Engineering an antibody Fv against a bacterial FMN-binding protein

The target was a putative bacterial FMN-binding protein related to pyridoxamine 5'-phosphate oxidase. Its binding site spanned strands, helices and loops, mixing hydrophobic patches with charged side chains.

Target sequence: MDLTDALTWAAKRKHGVLITIRSDGRPQSSDIVYGIRDGLFEISVTNGRAKTANMRRDPRVVLHLTDPATWSYVSFDARAELSESTKRAGDATSDLMVDYYAAVAGEPHPDLGEYRQAMADEGRLLVRLTPTGAVGQVH

Starting Fv: VH: QVQLQQSGSEMARPGASVKLPCKASGDKSTFAVDHWVKQRHGHGPEWIGNIWYLTGDINYAEKFKNKVTLTVDRSSRTVYMHLSRLTSEDSAVYYCTRLLLDSYDEYWGQGTSLTVSS VL: DILMTQTPLSLPVSLGDQASISCRSSQNLLGSSGTTNLEWYLQRPGQSPKLLIYKVSNRHSGVPDRFSGSGSGTDFTLKISRVEAEDLGIYYCFQSTFLPFTFGGGTKLEIK

Predicted structure:
């Protein structure tokens, strides 16, 4: 499937299943919310989660998207790049997380100070997925 | 740590509409999906639909899509379920739930008991 | 809609017994992503349902290890190795793989 066509289709959606590789080689699936910027998927994850540890160890992932209304699906092969974790409200990563929220929600968080502090408390970081291929059936 | 506050009891007449709130507290992250569940007295639970808190995206069970409307007000941290054209068949306890997508922690409100009678 | 059929409808036990509850779905619950979203809930009298097991076999936080889930495809089982008084109530299976999400009809775990 043409990657540009797949990304155009994906840009109309915000939800997917992220598949990461466990240390024993088994796949692990997680529900996620994404944005798209400059042809890259952006995902918020918590530093202490299994999917985050999996991507640090092995950056190969699959992002699987479905649209049951049109009987369509696309799976992307991608490579993950992880930002630094948010360490303090107001650090560079907290800026990334504020922008991520606004892009996905379509409006700013109602309390940016609270949000930045929550990002620091949770050790949140931005993951960028670079798609390298797509397979699917789009109608 | 997350608590979901629902109204305890609601009364309504047939043909009216009602708006049931579900207000979240203790949640510093909004990365969640909220489900609504109907349970009539003496019956099992029934899934109504869900709303993705961050994106506002909604799914309904077919039997409820012309009865129920879900909305989110992020400034008040409240999800609402609107029920229209009420009948006695709508008399039930209505639960909201929240699944935190990162931790897979799930929380339930205490339920709102809706009574529809003349 | 996927029909979720639980057996038995009522399961009388003595405290300390092993209990086993079955849930069968009308179609395979394996999603296109390779996941099976099959949950088990306990509803005690006067309370909201509480999540016990998610994705077939994972215990939710705080759930004792006497609860275990297993199964695949269309056939799923919840086992309680030693029933305690707080385990009494109605158990529901729930599928969240395919819209619309659906509950089973319930199994009442009660004292003989």
């Amino acid at each position: 499937m043409d990657l540009t066509d797949a990304l155009t289709w994906a840009a109309k959606r915000k939800h997917g299943v992220l598949i990461t590789i466990r240390s024993d080689g088994r796949p692990q699936s997680s529900d996620i919310v994404y944005g798209i910027r400059d042809g890259l998927f952006e995902i918020s994850v918590t530093n202490g989660r299994a999917k985050t540890a999996n991507m640090r160890r092995d950056p190969r992932v699959v992002l699987h998207l479905t649209d049951p209304a049109t009987w369509s699906y696309v799976s992307f092969d991608a490579r993950a790049e992880l930002s630094e974790s948010t360490k303090r409200a107001g650090d560079a990563t907290s800026d990334l997380m504020v922008d991520y929220y606004a892009a996905v929600a379509g409006e700013p968080h109602p309390d940016l100070g609270e949000y930045r502090q929550a990002m620091a408390d949770e050790g949140r970081l931005l993951v960028r997925l670079t798609p390298t291929g797509a397979v699917g059936q789009v109608h | 740590q997350v608590q979901l506050q629902q109204s305890g009891s609601e009364m309504a007449r047939p043909g009216a509409s009602v708006k049931l709130p579900c207000k979240a507290s203790g949640d510093k992250s909004t990365f969640a999906v909220d489900h609504w569940v109907k349970q009539r007295h003496g019956h099992g639970p029934e899934w109504i639909g869900n709303i993705w808190y961050l994106t506002g995206d909604i799914n309904y069970a077919e039997k409820f899509k012309n009865k129920v409307t879900l909305t989110v007000d992020r400034s008040s941290r409240t999800v609402y379920m609107h029920l229209s054209r009420l009948t006695s068949e709508d008399s039930a306890v209505y639960y909201c739930t929240r699944l935190l997508l990162d931790s897979y922690d799930e929380y339930w409100g205490q339920g709102t008991s809706l009574t529809v009678s003349s | 809609d996927i029909l979720m059929t639980q057996t038995p409808l009522s399961l009388p036990v003595s405290l300390g017994d092993q209990a086993s509850i079955s849930c069968r779905s009308s179609q395979n619950l394996l999603g296109s992503s390779g996941t099976t979203n099959l949950e088990w809930y306990l509803q005690r009298p006067g309370q909201s349902p509480k999540l016990l097991i998610y994705k077939v076999s994972n215990r939710h936080s705080g759930v004792p290890d006497r609860f275990s889930g297993s199964g695949s495809g269309t056939d799923f089982t919840l086992k309680i190795s030693r029933v305690e008084a707080e385990d009494l109530g109605i158990y529901y299976c729930f599928q969240s793989t395919f819209l619309p999400f659906t509950f089973g009809g319930g199994t009442k775990l009660e004292i003989k």

Binder residues carry the prefix H: (heavy chain) or L: (light chain), target residues have none, and numbering is sequential along each chain. All structures and outcomes here were computed, not measured. Each variant was built from, and compared with, the current lead, initially the starting Fv.

In the presence of H:L54N + H:L101Y, predicted binding was greatly diminished. H:L54, in CDR-H2, had rested against Y101 and V104, whereas asparagine only grazed the target. The new CDR-H3 tyrosine gained contact with H15, D31, I32 and V33, but hydrogen bonds to H15, T46 and S29 disappeared elsewhere. Losing these bonds and the leucine's hydrophobic contact may have outweighed that gain.

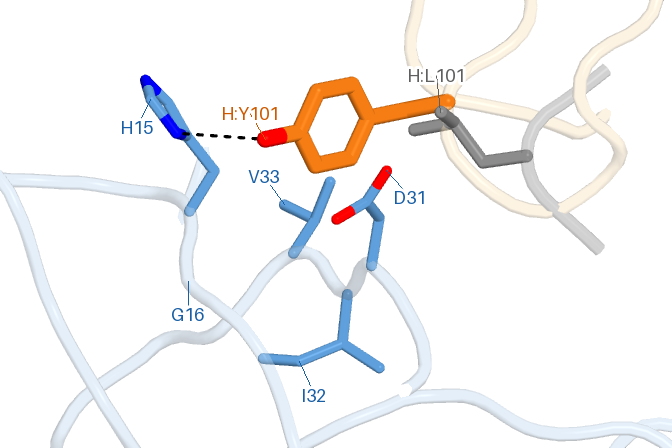
H:L101Y near H15, D31, I32 and V33, with the old side chain gray, the new one orange and target residues blue. Only one of the repeated predictions is pictured each time, with dashes for its possible hydrogen bonds; the text follows the consensus of the predictions, so the two can differ.

With H:F31M + H:L54W engineered in, the Fv was predicted to be a much looser partner. In CDR-H1, methionine kept the phenylalanine's contact with V33 but not I32. Tryptophan reached Y101 but not V104, and H:T55 and H:D57 lost their hydrogen bonds to H15. Position 54 may require a particular shape as well as hydrophobicity.

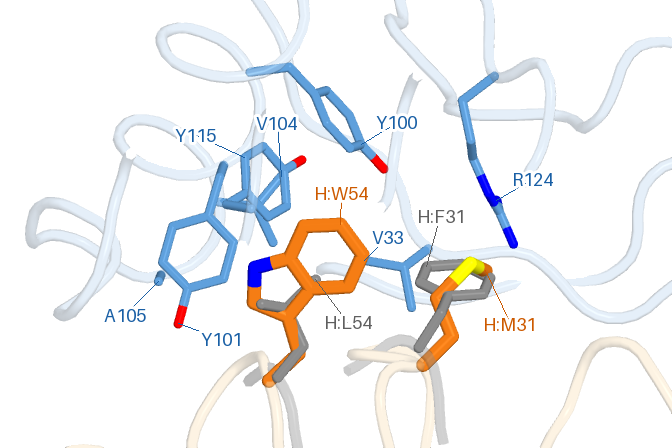
H:L54W and H:F31M near V33, Y101 and V104.

Adding H:T30K + L:S32E was expected to make binding weaker. Position 30 of CDR-H1 was at the fringe of the interface with either threonine or lysine. In CDR-L1, glutamate gave up the serine's hydrogen bond to H64 and only brushed H64 and Y73, perhaps leaving its charge without a partner.

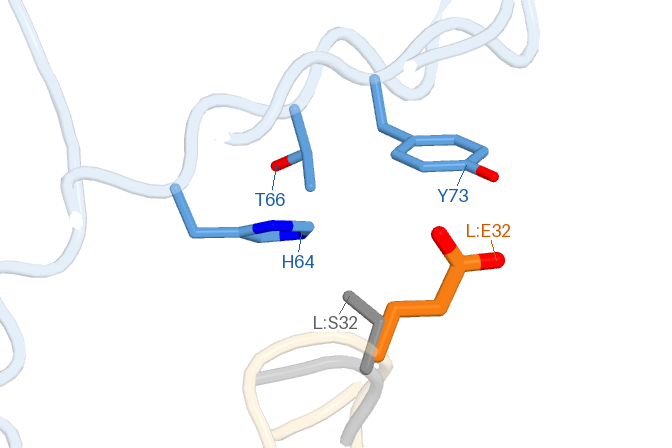
L:S32E near H64, T66 and Y73.

Against the current lead, H:F31W + L:S33F bound far more weakly in the prediction. Tryptophan met I32 and V33 as phenylalanine had. The new CDR-L1 ring added I19 and S29 to the serine's contacts with V17 and H64, but L:S32 and L:K55 lost their hydrogen bonds to H64 and the S29 backbone. The extra bulk may have displaced these polar groups.

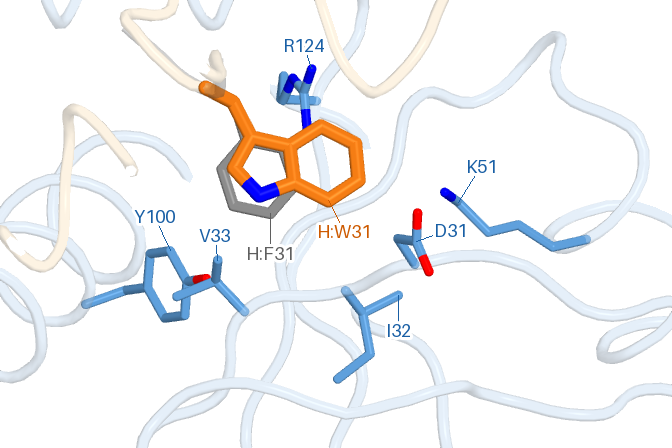
H:F31W near I32, V33 and Y100.

In the presence of H:S29Y + L:S33I, modelled binding appeared essentially unaffected. The CDR-H1 tyrosine lay against H109, whereas serine had only skirted E122 and R124. Isoleucine added I19 to the V17 and H64 contacts, while H:T55 and H:D57 lost their bonds to H15. Gains and losses may have cancelled, and the lead stayed unchanged.

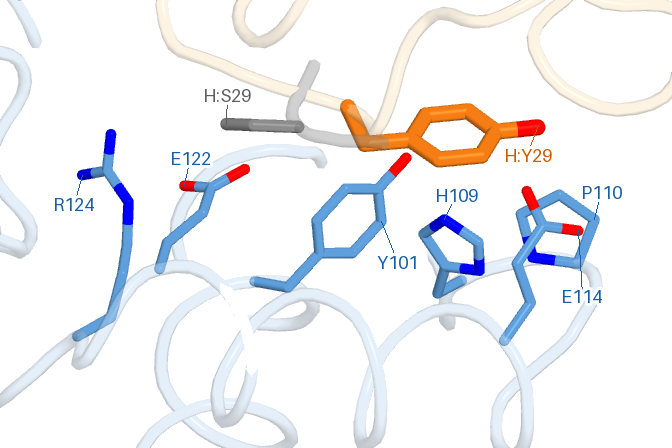
H:S29Y near H109, E122 and R124.

Engineering in H:W52N + L:T35H gave a looser predicted partner. The CDR-H2 tryptophan had covered H15 and V33, but asparagine scarcely reached V33, and the neighboring hydrogen bonds to H15 vanished. The CDR-L1 histidine gained contact with V17 and a hydrogen bond to S29, which threonine had only brushed. These gains apparently could not replace the aromatic surface.

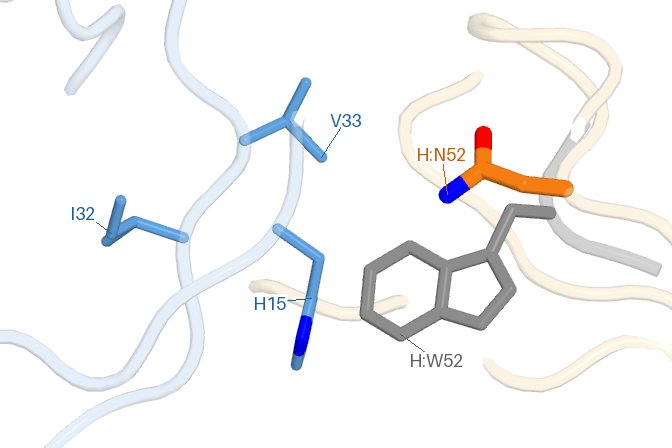
H:W52N near H15, I32 and V33.

Adding H:F31S + H:S103T was expected to make binding tighter, and this variant became the current lead. The contacts offered little explanation. Serine abandoned the phenylalanine's hold on I32 and V33, position 103 in CDR-H3 still only grazed R49, and the hydrogen bonds to H15 were lost. H:L54 did gain A105, so removing the ring may have let CDR-H2 settle differently.

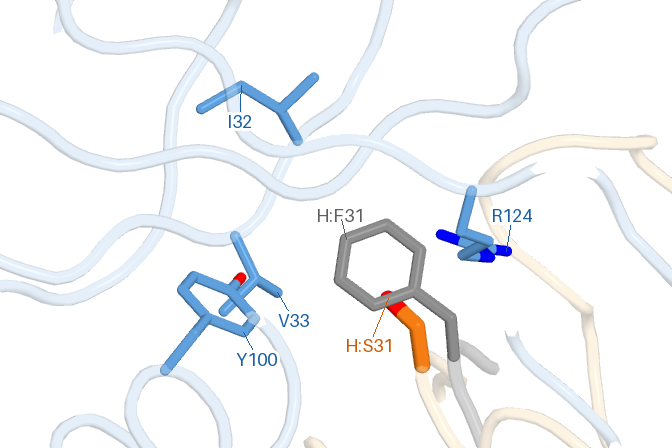
H:F31S near I32, V33 and Y100.

Compared with this lead, H:T55L + L:S33P bound more weakly in the model. The CDR-H2 leucine added H15 to the threonine's contacts with K14 and V33, proline kept the serine's contacts with V17 and H64, and L:K55 gained a salt bridge to D31. None of this accounted for the decline, although proline may have strained CDR-L1.

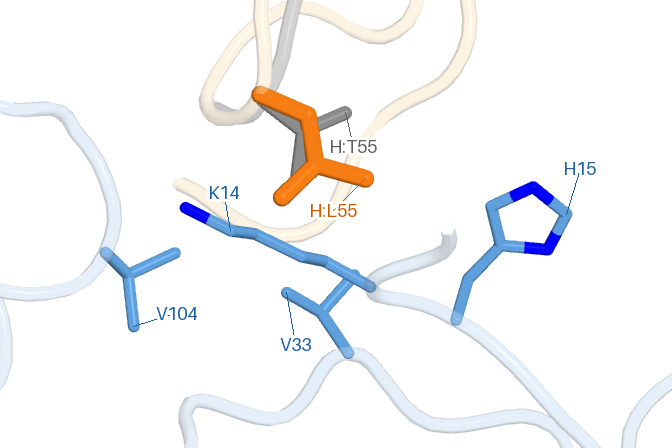
H:T55L near K14, H15 and V33.

In the presence of H:L54E + H:Y104G, predicted binding was severely diminished. The complex could not be modelled reliably, so its new contacts were unknown. Glutamate replaced a leucine nestled against Y101, V104 and A105, a poor setting for a charge. Glycine removed a CDR-H3 hydrogen bond to D31 and probably made the loop more flexible. Either could have been responsible.

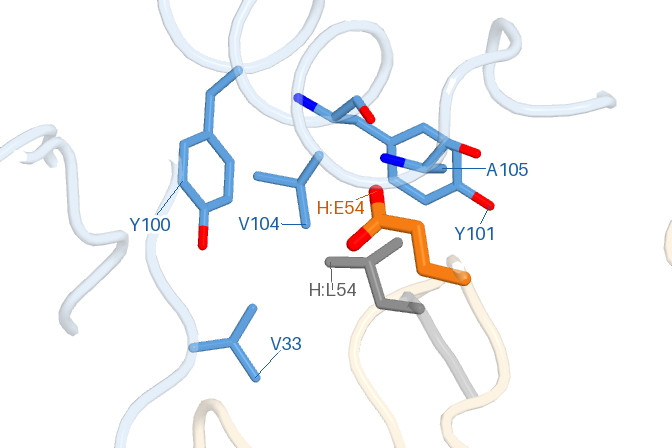
H:L54E near Y101, V104 and A105, with the variant laid onto the earlier design's pose.

With H:T30W + H:D102E engineered in, the Fv was a tighter predicted partner and became the current lead. Where threonine had hardly reached the target, tryptophan spread across H109, E114, Y115 and A118. In CDR-H3, aspartate had formed salt bridges to K51 and R124. The longer glutamate kept the K51 bridge, lay against V45 and hydrogen-bonded to the T46 backbone. Both mutations plausibly helped through greater reach, despite H:L54 losing A105.

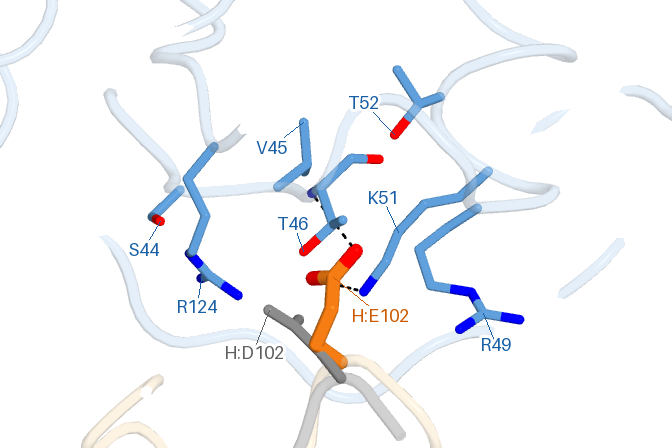
H:D102E near V45, T46, K51 and R124.

Adding H:S31L + H:Y104R was expected to tighten binding further, and both were carried forward. Leucine restored hydrophobic contact with V33 without an aromatic ring. H:Y104 had by now only a faint contact with D31, whereas arginine formed a salt bridge to it. H:L54 also regained A105. Shape and charge complementarity both seemed improved, though their shares could not be separated.

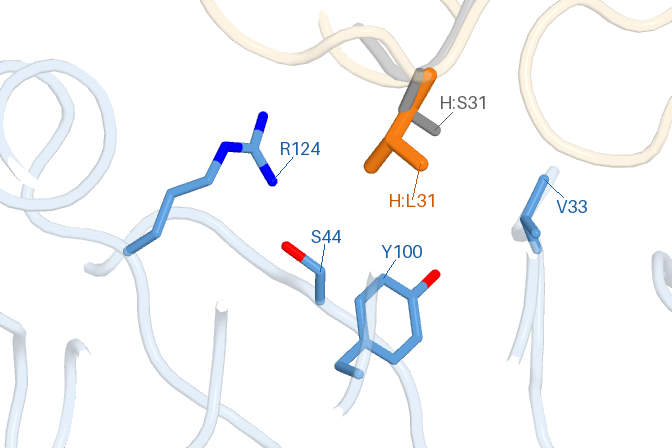
H:S31L near V33, S44 and Y100.

Set against the current lead, H:Y53R + H:D57S bound far more weakly in the prediction. In CDR-H2, arginine lost the tyrosine's light touch on Y101, and serine lost the aspartate's hydrogen bond to H15, although H:T55 formed one instead. Farther away, H:K28 lost its salt bridge to D121 and its contacts with A118 and E122. H:Y53 may therefore have been supporting the arrangement of the loops.

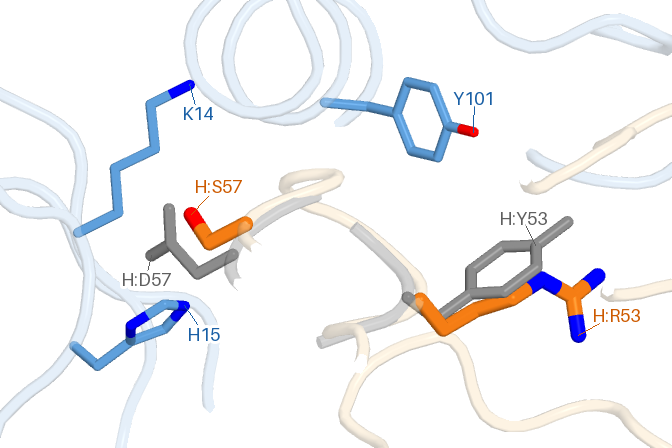
H:D57S and H:Y53R near K14, H15 and Y101.

In the presence of H:Y53P + H:E102D, modelled binding appeared diminished. Proline made no lasting target contact. Aspartate kept the salt bridges to K51 and R124 that glutamate made in the current lead, but lost its hydrogen bonds to T46 and its close fit against V45 and R49. Charge alone seemed insufficient here. However, H:K28 again lost D121 and H:W30 lost H109, so replacing H:Y53 may have shared the cost.

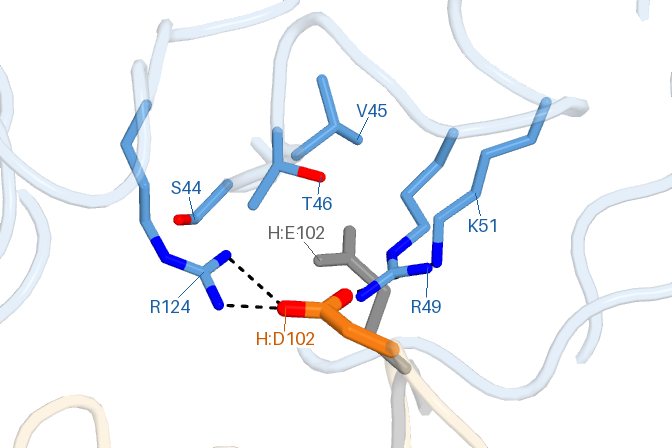
H:E102D near V45, T46, R49, K51 and R124.

Engineering in H:D57Q + L:S32L left the Fv an essentially unchanged partner in the prediction, and the lead was retained. Glutamine preserved the hydrogen bond to H15, suggesting that a negative charge was unnecessary there. Leucine lost the serine's bond to H64. New contacts from H:W30 to Y101 and H:T55 to H15 may have offset this and the lost contacts of H:W52 with V33 and L:S33 with V17.

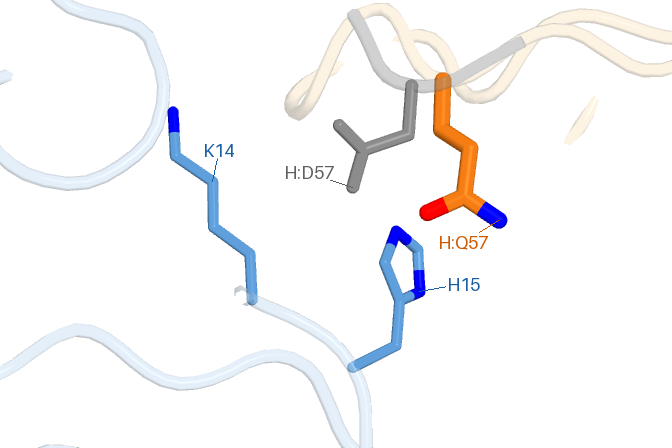
H:D57Q near K14 and H15.

The best design overall was the lead obtained with H:S31L + H:Y104R. Relative to the start it carried H:T30W + H:F31L + H:D102E + H:S103T + H:Y104R, and it was predicted to bind far better, with a confidently modelled interface.

Final Fv: VH: QVQLQQSGSEMARPGASVKLPCKASGDKSWLAVDHWVKQRHGHGPEWIGNIWYLTGDINYAEKFKNKVTLTVDRSSRTVYMHLSRLTSEDSAVYYCTRLLLETRDEYWGQGTSLTVSS VL: DILMTQTPLSLPVSLGDQASISCRSSQNLLGSSGTTNLEWYLQRPGQSPKLLIYKVSNRHSGVPDRFSGSGSGTDFTLKISRVEAEDLGIYYCFQSTFLPFTFGGGTKLEIK

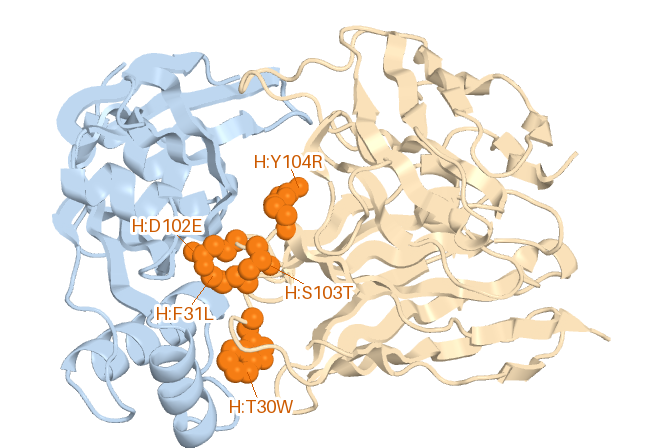
The final complex, with the target pale blue, the binder pale orange and side chains that differ from the start as orange spheres.

The predictions favored an interface carried mainly by the heavy chain, though paired mutations made each individual preference an inference. Its hydrophobic contacts came from a large aromatic at H:30 against H109, E114, Y115 and A118, leucine at H:31 against V33, tryptophan at H:52 over H15 and V33, and leucine at H:54 against Y101, V104 and A105.

The favored polar groups were a long acidic side chain at H:102 reaching T46, K51 and R124, arginine at H:104 opposite D31, and a hydrogen-bonding aspartate or glutamine at H:57 for H15. H:K28 and the framework residues H:R74 and H:R77, never mutated, paired with D121, E107 and E114, respectively. The light chain added small serines at L:32 and L:33, beside H64 and V17.

The predictions disfavored variants with a polar, charged or oversized residue at H:54, or without the aromatics at H:52 and H:53. Those with glutamate at L:32, or phenylalanine or proline at L:33, also fared worse. Added bulk was favored where it reached unused target surface while the surrounding hydrogen bonds and salt bridges largely survived.